Q: The target is a KGK family protein from Nostocaceae.

Target sequence: MKNKCILLDCVDDVVLFEKDTYKISRLRELLIQQFIKKWRQEIRTYKTQLTNDSVGSLFANISAGDESIPFSEVKLNAVKDCQVLKADGRGWQKGKLEIQIFIYPNINERNNLVIEFYPYEPI

Starting binder: MKREIDFEKLLQMLLLLADNIADFFDSFSVTMRSKDGITVRAYLDPKKNRITITVEDTSEEEEQ

A model of the two together, with the target as the first chain:
Amino acid sequence: MKNKCILLDCVDDVVLFEKDTYKISRLRELLIQQFIKKWRQEIRTYKTQLTNDSVGSLFANISAGDESIPFSEVKLNAVKDCQVLKADGRGWQKGKLEIQIFIYPNINERNNLVIEFYPYEPI
Amino acid sequence: MKREIDFEKLLQMLLLLADNIADFFDSFSVTMRSKDGITVRAYLDPKKNRITITVEDTSEEEEQ
């Protein structure tokens, strides 16, 4: 078994971003809540107010010119420099946090949130 | 008489998604794929409030 910290599922792992620290479980909750809030946010233009359409509904179909583009997969990818304190006593490790959200608006697939940590120093 | 859906909705969708989220991250991108081979990629630069959008069509004949 290799001791790689690729998955941040440990309850006691802690992530530091510049000024703020988060337990991984709390960070996951906040990311899910923020994304759901954004996905369900109602669309409003400066010209009209559309109260029944959500941001997420635009990802089902969108037109460019004369074509309608139904999306089957929407992938969000975000990266942030961070430090991780693992509960295994190794101390703080610098690296990159990668967050991926997969949404499938027009096919029967489950949405997914993946959080991975890539340390700069070899284990 | 063709239905014209303006580019404003695509841009609004990306800006709404990126708002408050993209500022936190060092990089943020969205990739949207269709079954017929259209890929829309958006790279969001939170420090410059800039969105770069590319559209790729790979719907060439694959069964030759």
């Amino acid at each position: 078994m290799k001791n790689k910290c690729i998955l941040l599922d440990c309850v006691d792992d802690v992530v530091l971003f510049e000024k703020d620290t988060y337990k991984i479980s709390r960070l996951r909750e906040l990311l899910i809540q923020q994304f759901i809030k954004k996905w369900r946010q109602e669309i409003r233009t400066y010209k009209t107010q559309l109260t029944n359409d959500s941001v997420g509904s635009l990802f089902a179909n969108i037109s460019a010119g004369d074509e309608s583009i139904p999306f089957s997969e929407v992938k969000l990818n975000a990266v942030k420099d961070c430090q991780v304190l693992k509960a295994d006593g190794r101390g703080w490790q610098k690296g990159k946090l990668e967050i991926q959200i997969f949404i499938y608006p027009n096919i029967n697939e489950r949405n997914n949130l993946v959080i991975e940590f890539y340390p700069y120093e070899p284990i | 008489m063709k239905r014209e859906i303006d580019f404003e909705k695509l841009l609004q969708m990306l800006l709404l998604l990126a708002d408050n989220i993209a500022d936190f991250f060092d990089s943020f991108s969205v990739t949207m794929r269709s079954k017929d081979g259209i890929t829309v990629r958006a790279y969001l630069d939170p420090k410059k409030n800039r969105i770069t959008i590319t559209v790729e069509d790979t719907s060439e004949e694959e069964e030759q």

A: All structures and binding effects described here are computed predictions, not measurements.

Q: The first variant combines K2F and T31A. Binder loop residue K2 has no lasting target contact, while T31, in the first strand, pairs backbones with target K75. Is predicted binding up, down, or flat?

A: Flat, so the starting design remains the incumbent. F2 finds no stable partner, and A31 keeps the backbone hydrogen bond, which probably has little need of threonine's side chain.

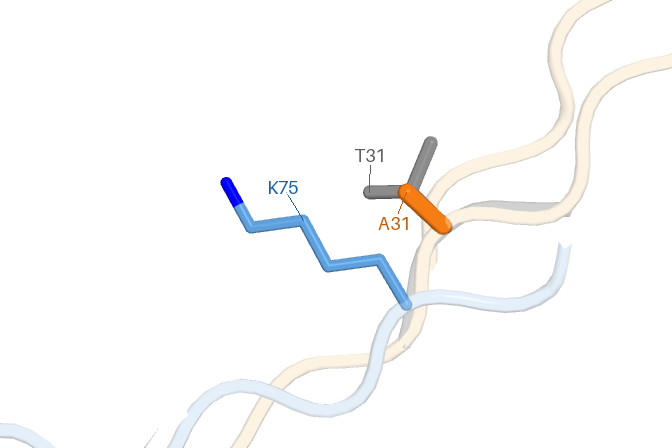
T31A beside target K75, with the old side chain gray, the new one orange and target residues blue. Throughout, dashed lines are the polar contacts of just the one model drawn; the text goes by what most predictions agree on, which may be fewer bonds.

Q: Binder loop residue F25 rests against target A78, V79 and I99. Is F25M predicted to be a gain-of-affinity mutation?

A: No, it reduces predicted affinity. M25 retains only A78 of those partners. A flexible methionine seems to cover this nonpolar patch less fully than a broad ring.

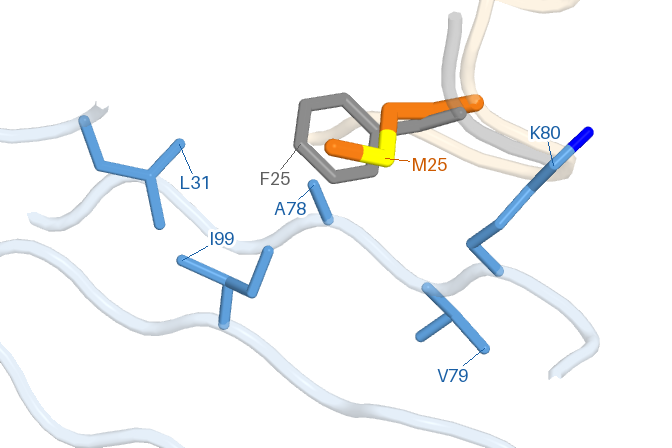
F25M with target L31, A78, V79, K80 and I99.

Q: Next door, binder F24 lies against target F17 and K80, and its backbone hydrogen-bonds to K80. How's binding affected by F24D?

A: Negatively, in the prediction. D24 keeps the backbone bond but loses the packing, and binder D26 loses its salt bridge to K80. Even near a lysine, the ring appears more useful than a negative charge.

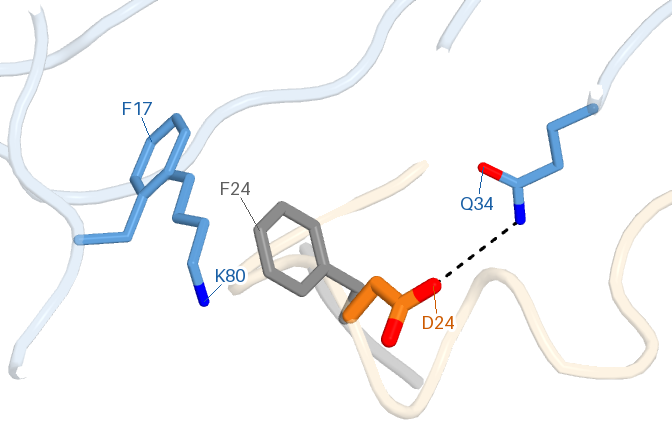
F24D with target F17, Q34 and K80.

Q: In the binder's first strand, D26 hydrogen-bonds with target V79 and D81 and forms that salt bridge, while S29 pairs backbones with target N77. Is D26L with S29A expected to increase affinity?

A: No; a decrease is expected. A29 keeps its backbone bond, but L26 disengages, and binder S27 no longer pairs with V79. Losing the aspartate may loosen this end of the strand, though the two mutations aren't separated.

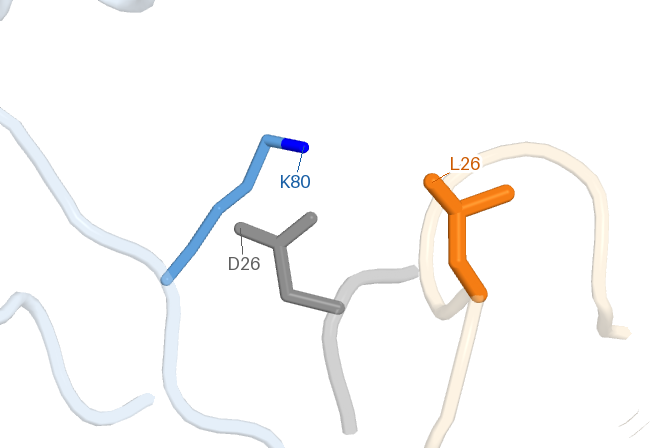
D26L near target K80, with the old binder overlaid on the new pose.

Q: Binder L17, in the first helix, contacts target F59 and L76, and binder loop residue I21 leans on target K38. Characterise the binding outcome of L17E with I21E.

A: Impaired binding is predicted. Neither glutamate holds a target contact, and binder L16 loses its backbone bond to K38. Burying charge is costly, which may explain the result, but each mutation's share is unknown.

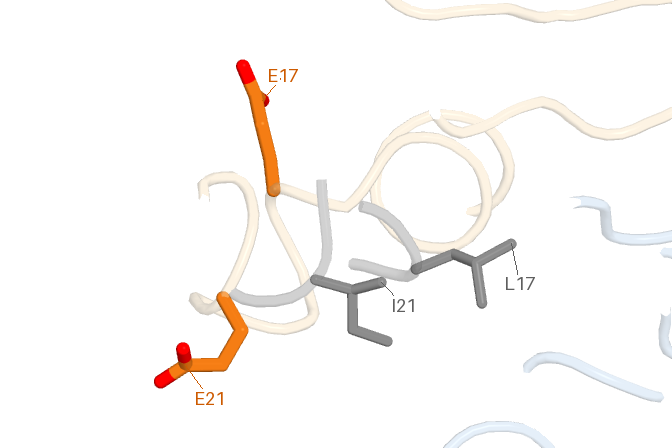
L17E and I21E, with the old binder overlaid on the new pose.

Q: Binder I5, in the opening loop, only grazes target S63. Up, down, or flat: binding after I5V?

A: Flat, as modelled, so the incumbent stays. The shorter valine makes no persistent contact, and there was probably little to lose.

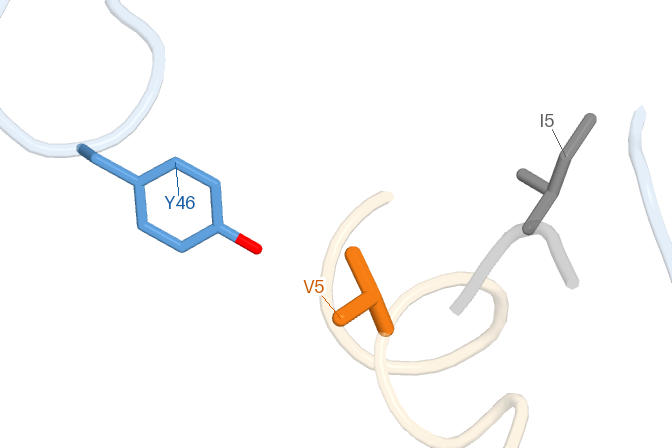
I5V near target Y46, with the old binder overlaid on the new pose.

Q: Neither E8, in the binder's first helix, nor T58, in a loop near its end, has a regular target partner. Is E8A with T58K a gain-of-affinity change?

A: Yes, predicted affinity improves, and this variant becomes the incumbent. Neither new residue engages the target. Elsewhere, binder R3 gains a salt bridge to target E67 and binder E4 pairs backbones with target G65, while D26 loses its salt bridge. The effect seems indirect, and neither mutation can take sole credit.

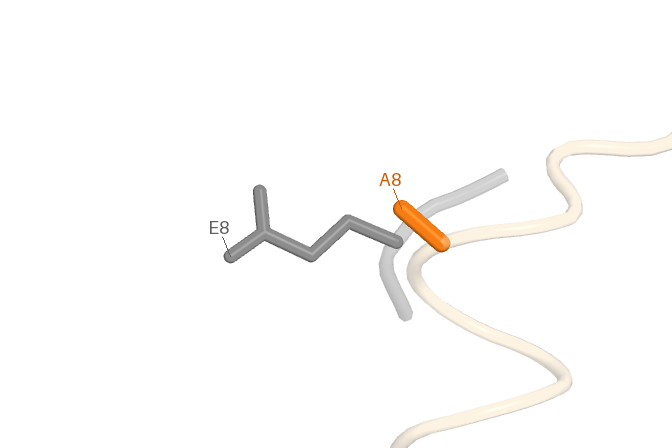
E8A, with the old binder overlaid on the new pose.

Q: Binder F28, in the first strand, originally packed against target L76 and A78, and now only brushes them and N77. How's binding affected by F28H?

A: Negatively, and by a large predicted margin. The variant has no reliable bound structure, so its contacts can't be read. The smaller, more polar ring might undermine the strand's hydrophobic support, but phenylalanine's light contacts don't explain so large a loss.

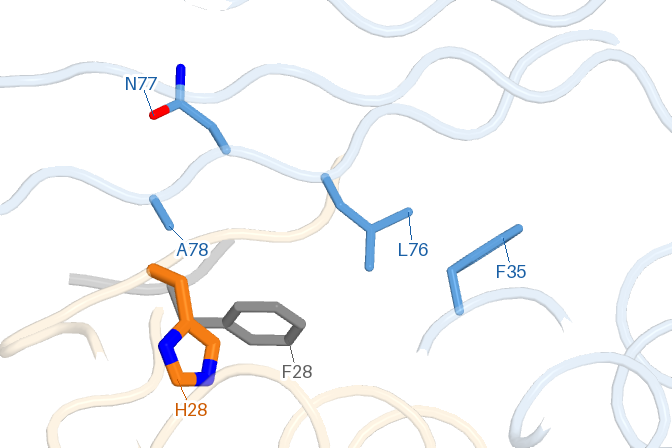
F28H with target F35, L76, N77 and A78.

Q: Binder I21 still rests on target K38. Is I21Q expected to increase affinity for the target?

A: No; a decrease is expected. Q21 also contacts K38, but binder L17 loses the incumbent's contact with target W39, and binder F25 loses target V79. Isoleucine's branched, nonpolar shape may help seat its neighbours.

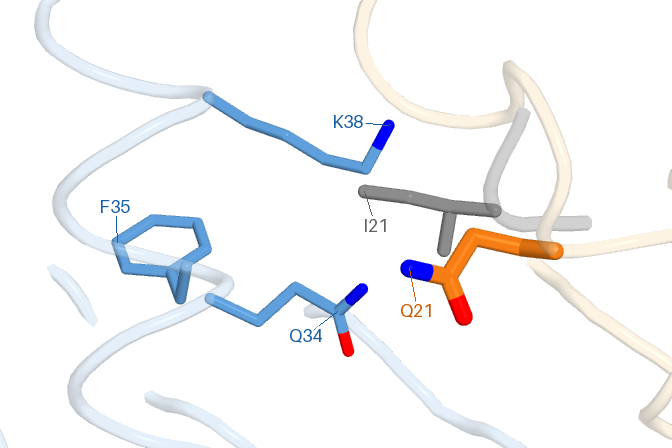
I21Q with target Q34, F35 and K38.

Q: Binder I38, in the second strand, sits against target I69. Characterise the binding outcome of I38L.

A: Improved binding is predicted, so I38L joins E8A and T58K in the incumbent. L38 touches the same I69. Leucine branches farther from the backbone and may fit more comfortably, though the unchanged contacts don't establish why.

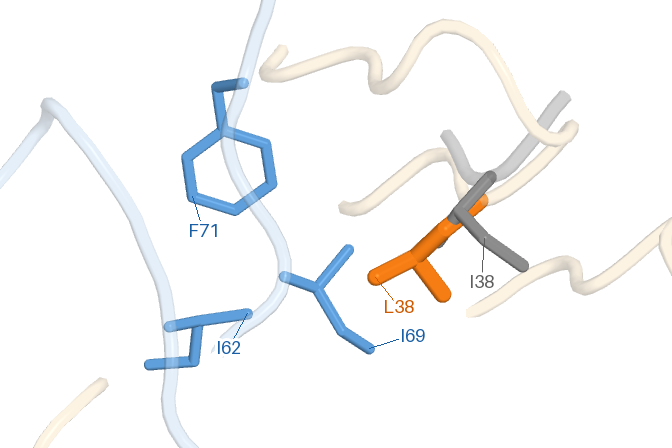
I38L with target I62, I69 and F71.

Q: Binder M13, in the first helix, meets target L58 and F59, while binder F24 meets target F17 and K80. Up, down, or flat: binding after M13E with F24D?

A: Far down, by prediction. E13 touches target I43 and L58 but not F59, and D24 keeps only its backbone bond to K80. F24D was already unfavorable alone, and charging another hydrophobic site plausibly adds to the cost.

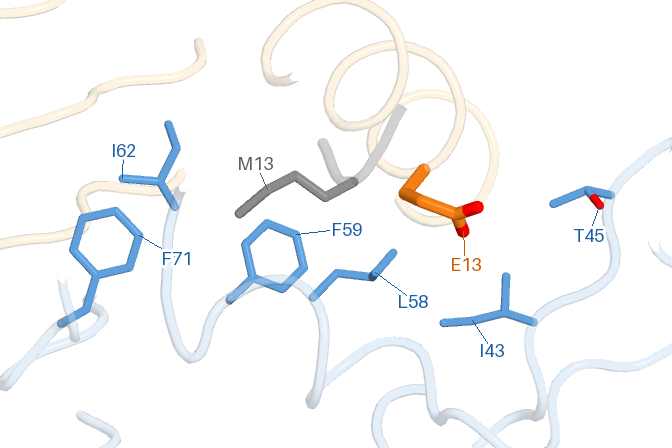
M13E with target I43, T45, L58, F59, I62 and F71.

Q: Binder I21 contacts target K38, and binder F25 covers target A78, V79 and I99. Is I21F with F25M a gain-of-affinity change?

A: No, it sharply reduces predicted affinity. F21 has no stable contact, M25 loses V79, and the backbone bonds from binder L16 and D19 to K38 disappear. F25M was costly in the starting design, and a bulky ring at 21 may further disturb the loop.

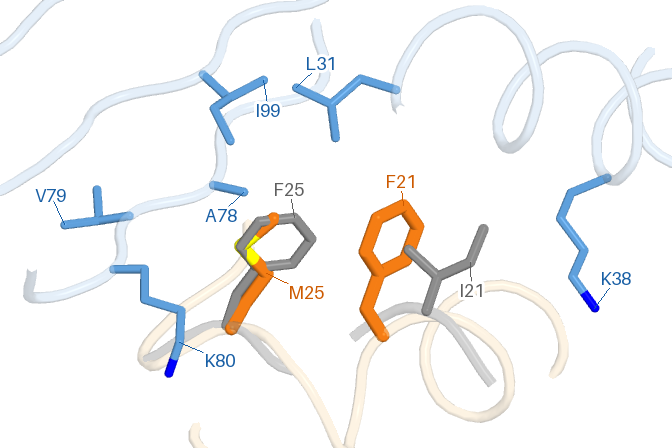
I21F and F25M with target L31, K38, A78, V79, K80 and I99.

Q: Back at binder M13, which lies on target L58 and F59, how's binding affected by M13Y?

A: Negatively, according to the prediction. Y13 keeps both partners and binder L14 now reaches F59, but binder R3 loses its salt bridge to target E67. The rigid ring may shift how the binder sits, where methionine can adapt.

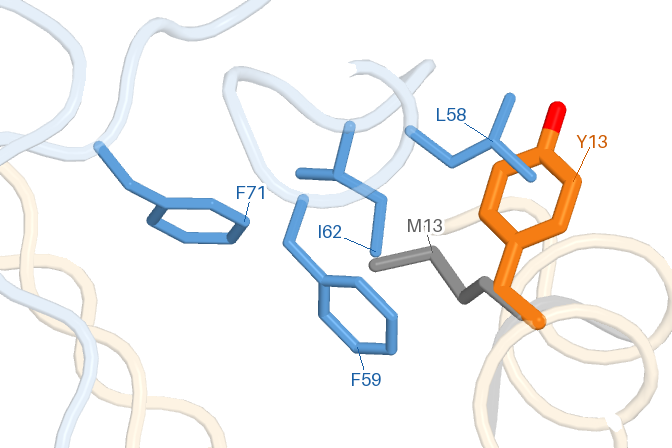
M13Y with target L58, F59, I62 and F71.

Q: Binder D26 hydrogen-bonds with target V79 and D81 and touches K80, though it sits near D81's like charge. Binder F28 skims target N77 and A78. Is D26N with F28Y expected to increase affinity?

A: No; a large decrease is expected. Y28 packs against target L76 and A78, but N26 loses the hydrogen bonds, and binder L16 and D19 lose theirs to target K38. Any relief of charge repulsion is apparently outweighed, though either mutation could be responsible.

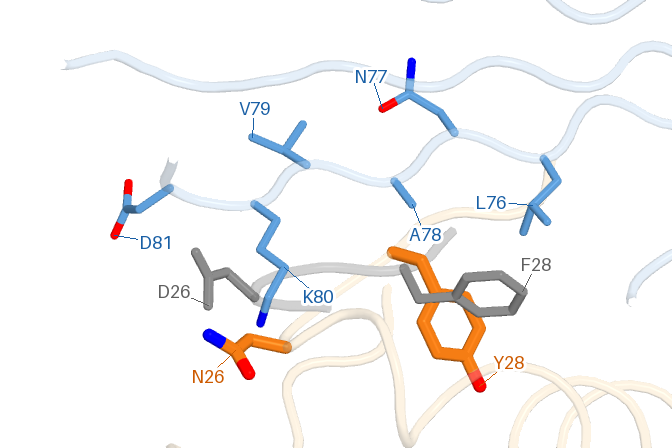
D26N and F28Y along target residues L76 to D81.

Q: In this incumbent, binder F25 still spans target A78, V79 and I99. Characterise the binding outcome of F25M alone here.

A: Impaired binding is predicted, as in the starting design. M25 keeps only A78, and binder I21 loses target K38, although binder D19 gains a salt bridge to it. The repeat supports the idea that this patch prefers a ring.

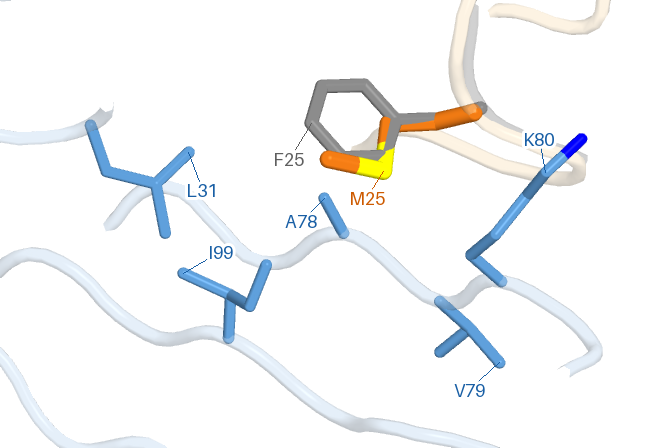
F25M with target L31, A78, V79, K80 and I99.

Q: Now take M13E alone, replacing the binder methionine that contacts target L58 and F59. Is binding up, down, or flat?

A: Down in the prediction, though less than when paired with F24D. E13 still reaches both residues, but the salt bridge from binder R3 to target E67 goes. A carboxylate probably pays to shed water against this nonpolar surface.

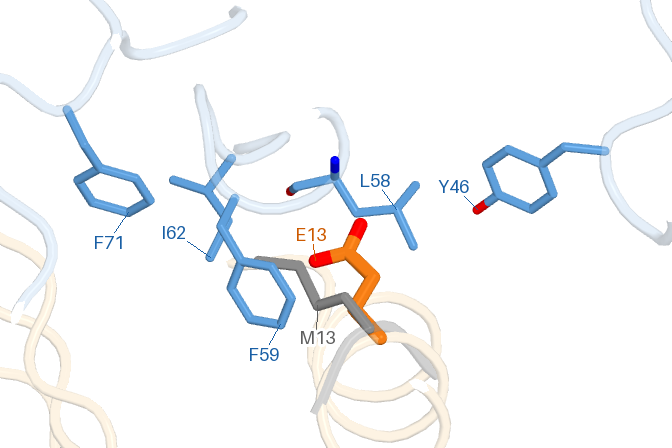
M13E with target Y46, L58, F59, I62 and F71.

Q: Binder K9 has no consistent target contact and lies a helical turn from M13, the partner of target L58 and F59. Is K9L with M13L a gain-of-affinity change?

A: No, computed affinity falls. L9 reaches target T45, and L13 adds target V55 to methionine's partners. However, the binder's opening loop rearranges: R3 loses target E67, I5 loses target I62, and E4 switches from target G65 to A64. That shift may outweigh the added packing, with neither mutation isolated as its cause.

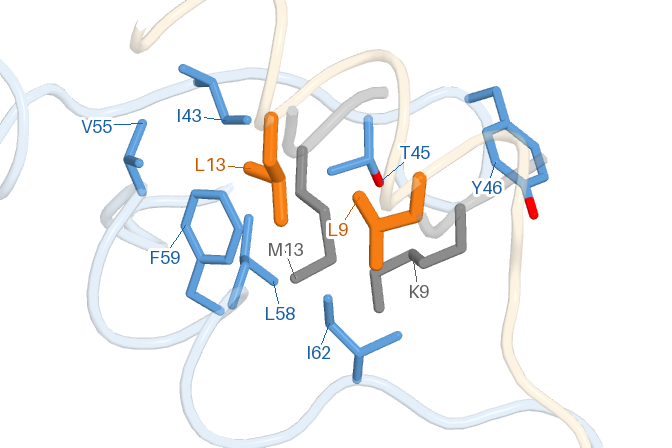
K9L and M13L with target I43, T45, Y46, V55, L58, F59 and I62.

Q: Which design is best overall?

A: The one carrying E8A, I38L and T58K. It is predicted to bind far better than the starting design, and its interface is modelled with confidence.

Final binder: MKREIDFAKLLQMLLLLADNIADFFDSFSVTMRSKDGLTVRAYLDPKKNRITITVEDKSEEEEQ

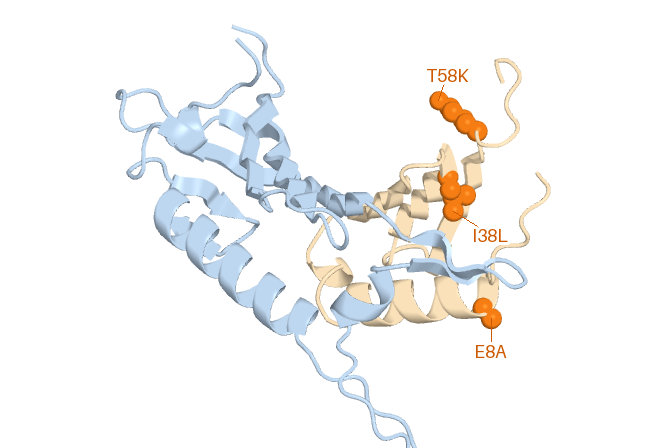
The final complex, with the target pale blue, the binder pale orange and the side chains changed from the start as orange spheres.

Q: What does this target want from a binder?

A: The predictions favor a binder strand, residues 26 to 33, that pairs backbones along target S72 to V79. Within it, M32 packs against target F59, F71 and V74, and R33 forms a salt bridge with target E73, though neither is varied here. Aspartate at 26 and phenylalanine at 28 look worth keeping, with the caveat that D26 changes only alongside other mutations. Position 31 accepts alanine.

Around that strand, they favor nonpolar side chains of particular shapes: flexible methionine at 13 against target L58 and F59, leucine at 17 against target W39, F59 and L76, and isoleucine at 21 against target K38. Phenylalanine suits both position 24, beside target F17 and K80, and position 25, over target A78, V79 and I99. At binder position 38, leucine is preferred to isoleucine against target I69.

They also favor A8 and K58 together, perhaps through the opening loop's contacts with target G65 and E67. They disfavor charged or polar replacements at the hydrophobic positions, methionine in place of the ring at 25, and extra packing that comes at the expense of existing hydrogen bonds and salt bridges.